Interviewer: The target is a YpoC family protein from Macrococcus, possibly just one domain of it: MNTRVKELEQILDVYSSERMLNSNEAKQLLDEYYHYILHLMNELNGVSHEKQVSSFTIKPLNYDERIQYINERKYHFMGYQQMKTMINELNKLIAVQHIKKKRQQ

The starting binder is a nanobody, numbered sequentially along its chain: QVQLVESGGGSVQAGGSLRLSCAASGRISDRVLVAWFRQAPGKERENVAVIWWSGGRTYYAESVKGRFTISRDNAKNTVYLQMNSLKPEDTAVYYCAALVEELNPYGNPIGVIYWGQGTQVTVSS

The two are predicted to dock like this:
């Protein structure tokens, strides 16, 4: 887990519990958190810069629908919860990919 | 550059009180909030209390409501956590954190989170 991502979650969880995710300061943190999803997608797909969400070949289950869901609710607790779930799934997919690479000769 | 230094930790018997201080040094631009977190052995770090700088709104975790009070002293640039009726389950390292709005080199606001190094609180039965 990236240290910055963990910091974001710790602060954003407070904003979420207080129903303040639509505040200006929370929006800035949520935008950063969302962009981290794209960085993980690039890592998973072996690319050096961000792509539009529909162009990736290796994706979490239902990725395209879930990204659309997130973008419609980015500053709402439901969108934030989906981003947390997506990041957790992406970290697991990346970890599996690293295990497969270590098994290659 | 902002540094946060916690103090006031120590050992106390159940039912006792401690007051933690979080002193900020350096130039602080637009402080948004200060929060106390704690991490007990083998557990994830959890939020304890928050004070928002504008308006003075506060938040407390359910486990500490009515026992802990967060406050600030603007003259001393310090935030306090008054911990009363302490229980053994309050034993943890306590961290303060500050969310600060700063400007990046292009003049746009960004949120920066500063953390202290932590202070140990031990509550014996």

What is the site like?

Designer: It is mostly helical. The target's Ile11, Val14, Tyr15, Met20 and Leu29 offer hydrophobic surface, among polar residues such as Arg4, Glu7, Gln10, Glu18 and Glu25. All three binder CDRs and part of the framework meet it. Every structure and binding change here is computed, not measured. Each trial is compared with the parent, the best design so far.

Interviewer: The first trial pairs V34T in CDR1 with G111L in CDR3. Val34 has no steady contact, and Gly111 makes a backbone hydrogen bond to the target's Arg4. Does binding increase, decrease or stay unchanged?

Designer: It is predicted to increase, and both changes carry forward. Leu111 keeps that bond and packs against the target's Glu25, Gln28 and Leu29, while Thr34 makes no steady contact. The added packing may explain the gain, but neither change is tested alone.

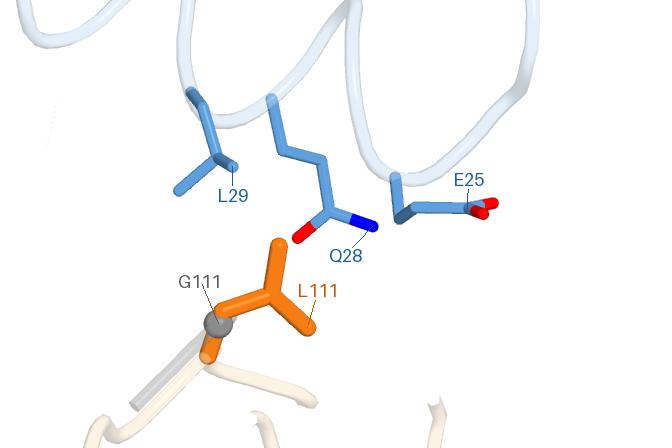
G111L beside the target's Glu25, Gln28 and Leu29, with the old side chain gray, the new one orange and target residues blue. In every panel, a dashed line is a polar contact in that particular model; the description keeps to bonds found in a majority of the models.

Interviewer: Leu33 in CDR1 rests on the target's Tyr15. Does L33S damage the interface?

Designer: Yes, predicted binding suffers badly. Serine loses that contact, and the binder's Val32 and Val50 lose theirs too. It is probably too small and polar to cover the ring.

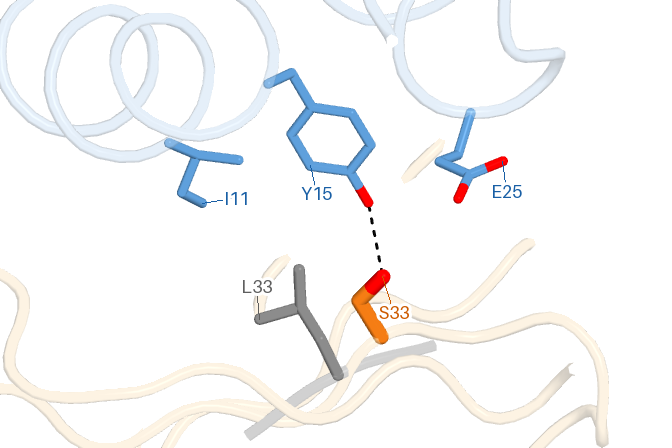
L33S with the target's Ile11, Tyr15 and Glu25.

Interviewer: Trp52 in CDR2 touches the target's Val14, Tyr15 and Met20, and hydrogen-bonds to Tyr15. Does W52F bind better?

Designer: No, it is predicted to bind worse. Phenylalanine keeps Tyr15 and Met20 but loses Val14 and the hydrogen bond, presumably for lack of the indole's reach and NH group.

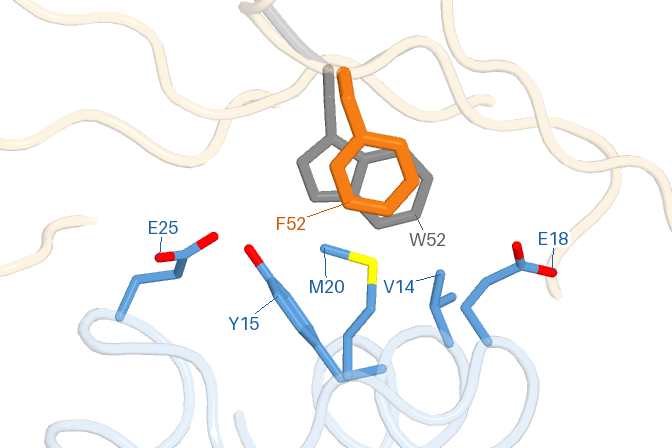
W52F with the target's Val14, Tyr15 and Met20.

Interviewer: Is L111V an improvement or a regression, given leucine's packing on the target's Glu25, Gln28 and Leu29?

Designer: Neither; it is modelled on par, so leucine stays. Valine covers the same residues, and the backbone bond shifts from Arg4 to Gln28. A smaller aliphatic group seems sufficient.

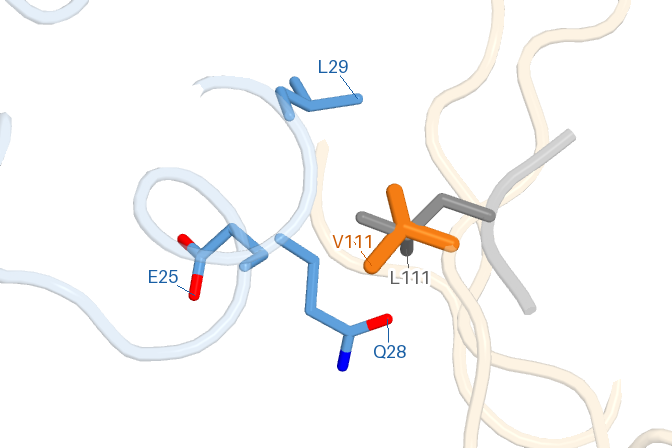
L111V with the target's Glu25, Gln28 and Leu29.

Interviewer: Arg57 in CDR2 forms a salt bridge with the target's Glu18, bonds to its backbone and lies against Met20. Leu99 in CDR3 grazes Ile11, Tyr15 and Leu29. Would I regret ordering R57Y with L99M?

Designer: Probably; predicted binding gets far worse, and the binder has no reliable placement. Losing arginine's charge may contribute, but this trial cannot separate the changes.

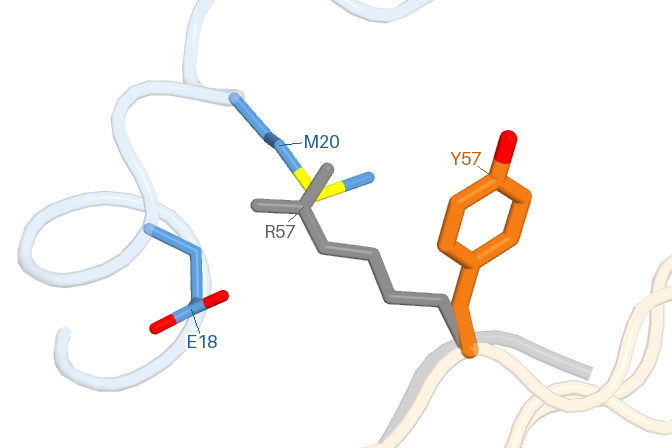
R57Y, laid onto the parent's pose, with the target's Glu18 and Met20.

Interviewer: Arg31 in CDR1 has no steady contact with the target. What does R31I do to the complex?

Designer: It strengthens it in the prediction and joins the parent. Ile31 makes no steady contact either. The framework's Arg45 gains a hydrogen bond to the target's Gln10, but the contacts don't explain how this change helps.

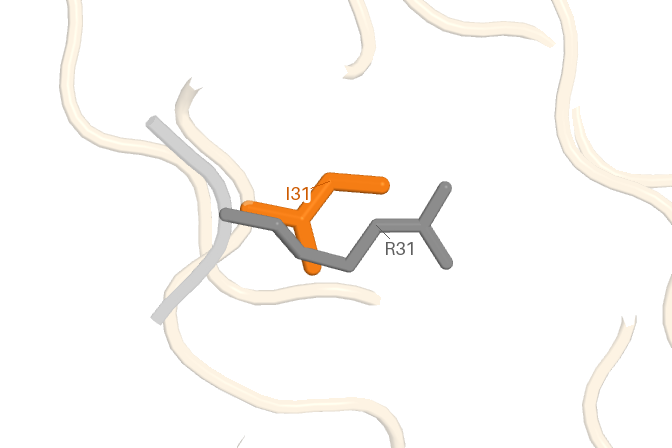
R31I, with no target residue close enough to draw.

Interviewer: Tyr59 in CDR2 lies across the target's Val14, Ser17 and Glu18. How would you classify binding with Y59I?

Designer: As decreased, by prediction. Isoleucine reaches only Glu18, and the binder's Arg57 slips off Met20. A branched chain probably cannot span the helix as a flat ring does.

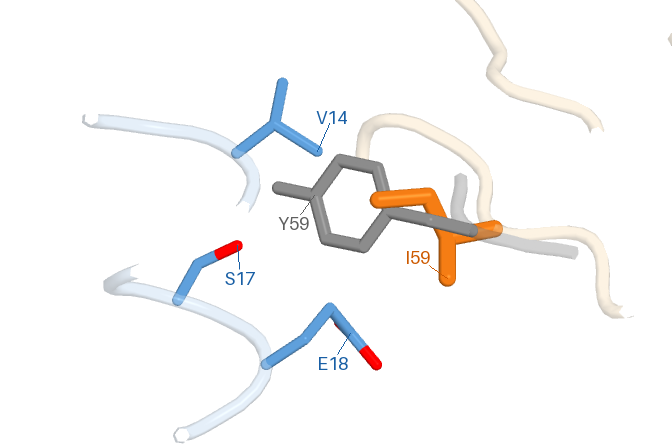
Y59I with the target's Val14, Ser17 and Glu18.

Interviewer: Glu101 in CDR3 touches nothing steadily on the target. Does E101K harm the interface?

Designer: No, it is expected to benefit binding, and it carries forward. Lys101 packs against the target's Glu25 and forms a salt bridge with it. Reversing the charge plausibly turns repulsion into attraction.

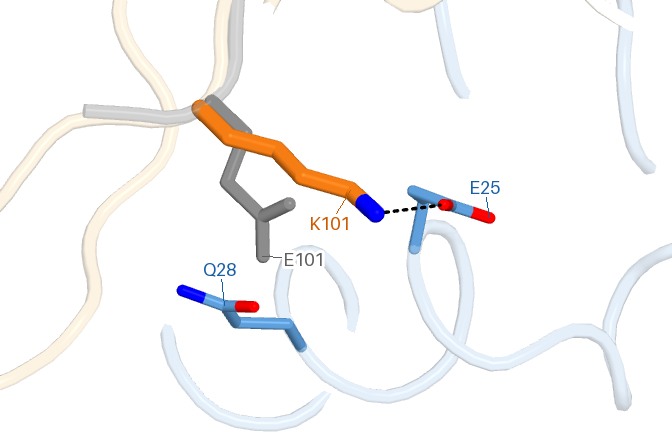
E101K with the target's Glu25 and Gln28.

Interviewer: Arg57 still holds the target's Glu18 and Met20. Does R57Y alone improve binding?

Designer: No, predicted binding drops. Tyrosine hydrogen-bonds to Glu18 but gives up the salt bridge and the Met20 packing. A neutral hydrogen bond seems a poor substitute.

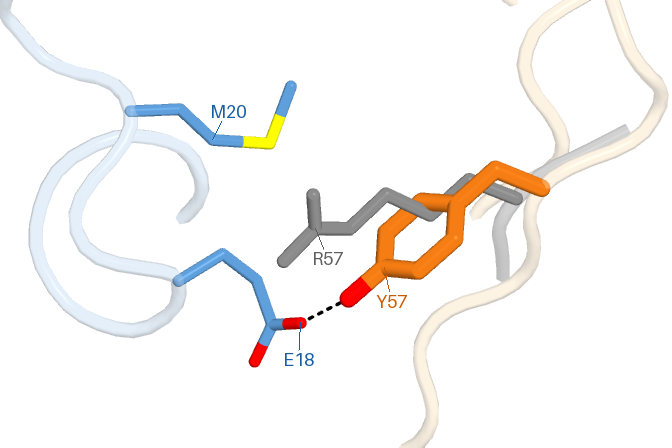
R57Y with the target's Glu18 and Met20.

Interviewer: With Tyr59 covering the target's Val14, Ser17 and Glu18, is Y59F a step forward or back?

Designer: Neither; it is predicted to match the parent, which keeps tyrosine. Phenylalanine preserves those contacts. Together with the isoleucine result, this suggests the ring matters and the hydroxyl is dispensable.

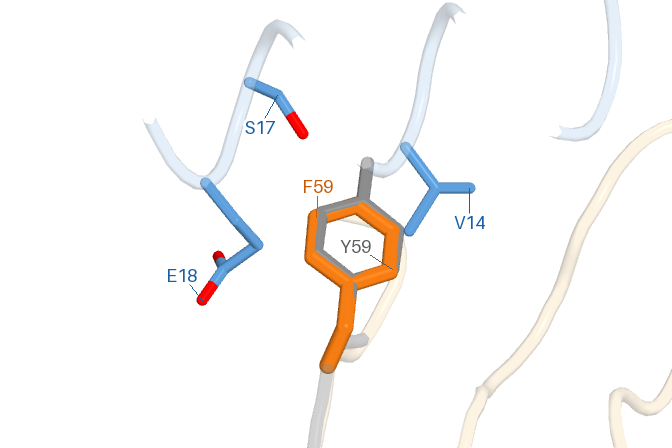
Y59F with the target's Val14, Ser17 and Glu18.

Interviewer: Leu99 now touches the target's Leu29, and Leu111 sits on Glu25, Gln28 and Leu29. Would I regret L99F with L111H?

Designer: Probably; computed binding falls sharply. Phe99 touches Ile11, Tyr15, Glu25 and Leu29, while His111 leaves Leu29 and hydrogen-bonds to Gln28. The binder's Lys101 loses its salt bridge. The rings may crowd CDR3, though neither can be blamed alone.

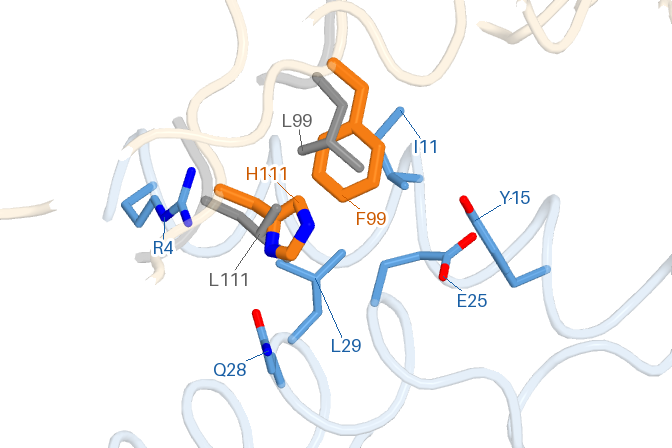
L99F and L111H with the target's Ile11, Tyr15, Glu25, Gln28 and Leu29.

Interviewer: Ile110 in CDR3 only brushes the target's Gln28. How does I110S affect the strength of the complex?

Designer: Nothing notable is predicted, so isoleucine stays. Serine brushes Gln28 too, suggesting this side chain contributes little.

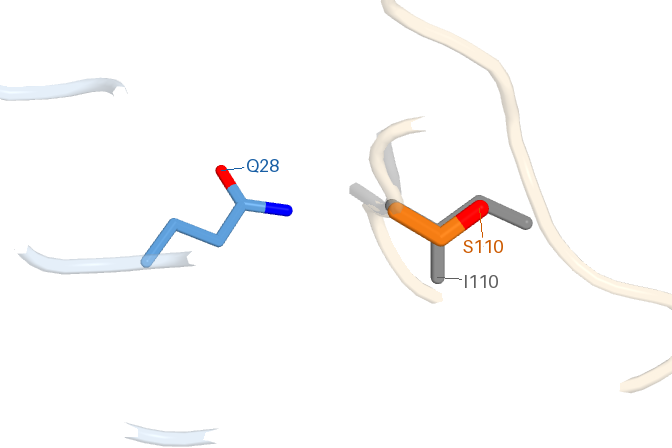
I110S with the target's Gln28.

Interviewer: Leu111 has its packing on the target's Glu25, Gln28 and Leu29, plus the Arg4 backbone bond. With L111W, is binding up, down or unchanged?

Designer: Down, in the model. Tryptophan touches Asn24, Glu25 and Gln28 but loses Leu29 and Arg4, and the binder's Lys101 parts from Glu25. It appears too bulky to sit where leucine does.

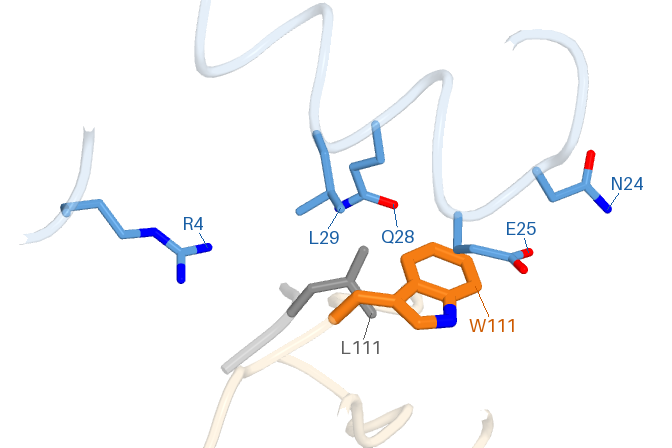
L111W with the target's Arg4, Asn24, Glu25, Gln28 and Leu29.

Interviewer: Trp52 still meets the target's Val14, Tyr15 and Met20. Does W52F hurt the interface in this newer parent?

Designer: Yes, binding is again expected to suffer. The same Val14 contact and Tyr15 hydrogen bond disappear, supporting a specific need for the indole.

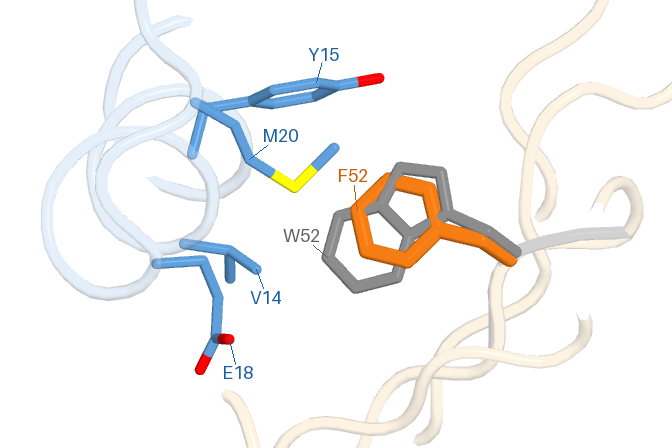
W52F with the target's Val14, Tyr15 and Met20.

Interviewer: Does L111D bind better than leucine, with its contacts to the target's Arg4, Glu25, Gln28 and Leu29?

Designer: No, it is predicted to bind far worse, with no dependable docking arrangement. Aspartate would put negative charge beside Glu25 and hydrophobic Leu29, a likely mismatch with both.

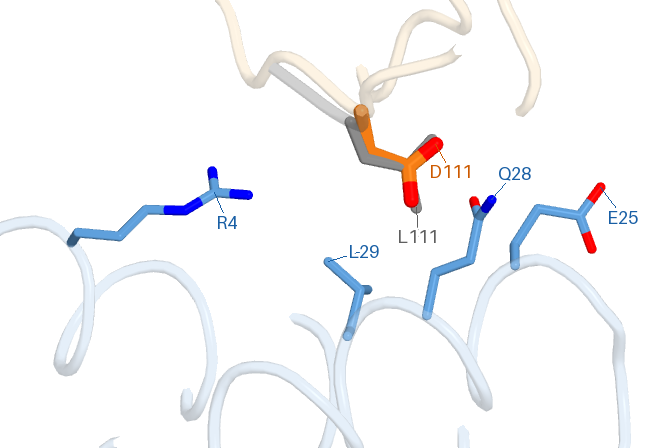
L111D with the target's Arg4, Glu25, Gln28 and Leu29.

Interviewer: Asn104 in CDR3 has no lasting target contact. Is N104D an improvement or a regression?

Designer: Neither, by prediction, so the parent stands. Asp104 also stays clear of the target, which probably makes the charge harmless.

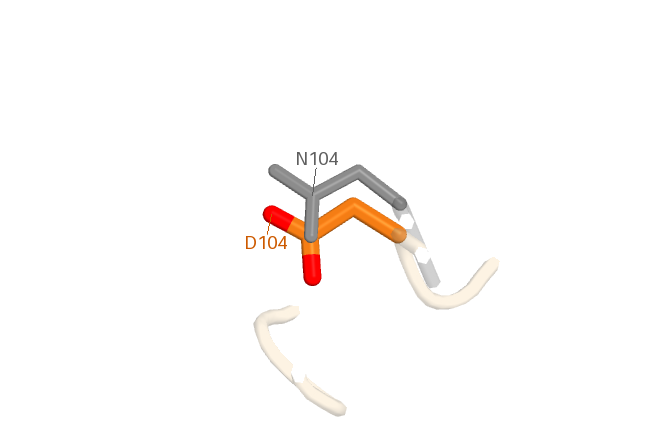
N104D, with no target residue close enough to draw.

Interviewer: Lys101 packs and pairs with the target's Glu25. Is K101R an order I'd regret?

Designer: Not really; predicted binding is about unchanged, and lysine stays. Arginine keeps the salt bridge without the packing, so positive charge seems to be what counts.

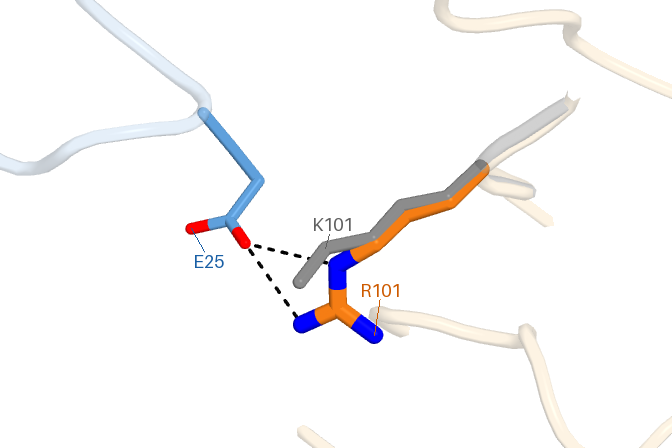
K101R with the target's Glu25.

Interviewer: Ile113 in CDR3 leans on the target's Glu7. What does I113W do to the complex?

Designer: It greatly weakens it in the model. Trp113 touches Ile11 instead, while the binder's Asn47, Tyr59 and Pro109 lose contacts with Val14, Ser17 and Gln28, respectively. Such scattered losses suggest the large ring shifts the whole binder.

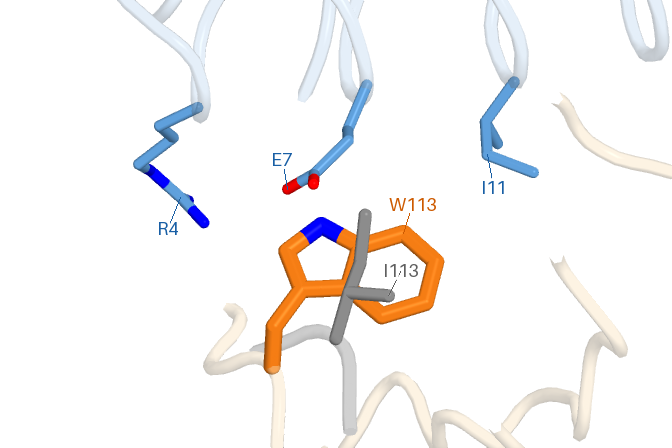
I113W with the target's Arg4, Glu7 and Ile11.

Interviewer: Which design comes out best?

Designer: The one carrying R31I, V34T, E101K and G111L. It is predicted to bind far better than the start, with a confidently modelled interface: QVQLVESGGGSVQAGGSLRLSCAASGRISDIVLTAWFRQAPGKERENVAVIWWSGGRTYYAESVKGRFTISRDNAKNTVYLQMNSLKPEDTAVYYCAALVKELNPYGNPILVIYWGQGTQVTVSS

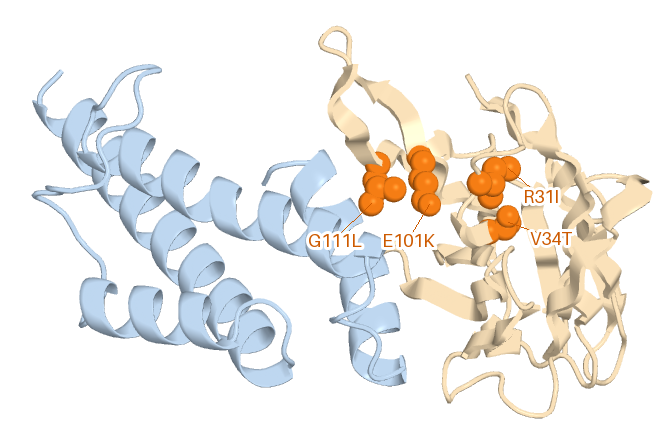
The final complex, with the target pale blue, the binder pale orange and side chains that differ from the start as orange spheres.

Interviewer: So what does this target want from a binder?

Designer: The predictions favor hydrophobic cover with well-placed positive charges. On the binder, that means Leu33 against the target's Tyr15, Trp52 across Val14, Tyr15 and Met20, and tyrosine or phenylalanine at 59 along Val14, Ser17 and Glu18. Leucine or valine at 111 suits the patch around Leu29. Arg57 pairs with the target's Glu18, and lysine or arginine at 101 with Glu25. Isoleucine is favored over arginine at 31, for unclear reasons. The framework's Phe37 and Trp115 also meet the target but go untested, while 104 and 110 tolerate the changes tried.

The predictions argue against shrinking 33 or 52, removing the ring at 59 or the charge at 57, placing an acid at 101 or 111, and fitting tryptophan into 111 or 113.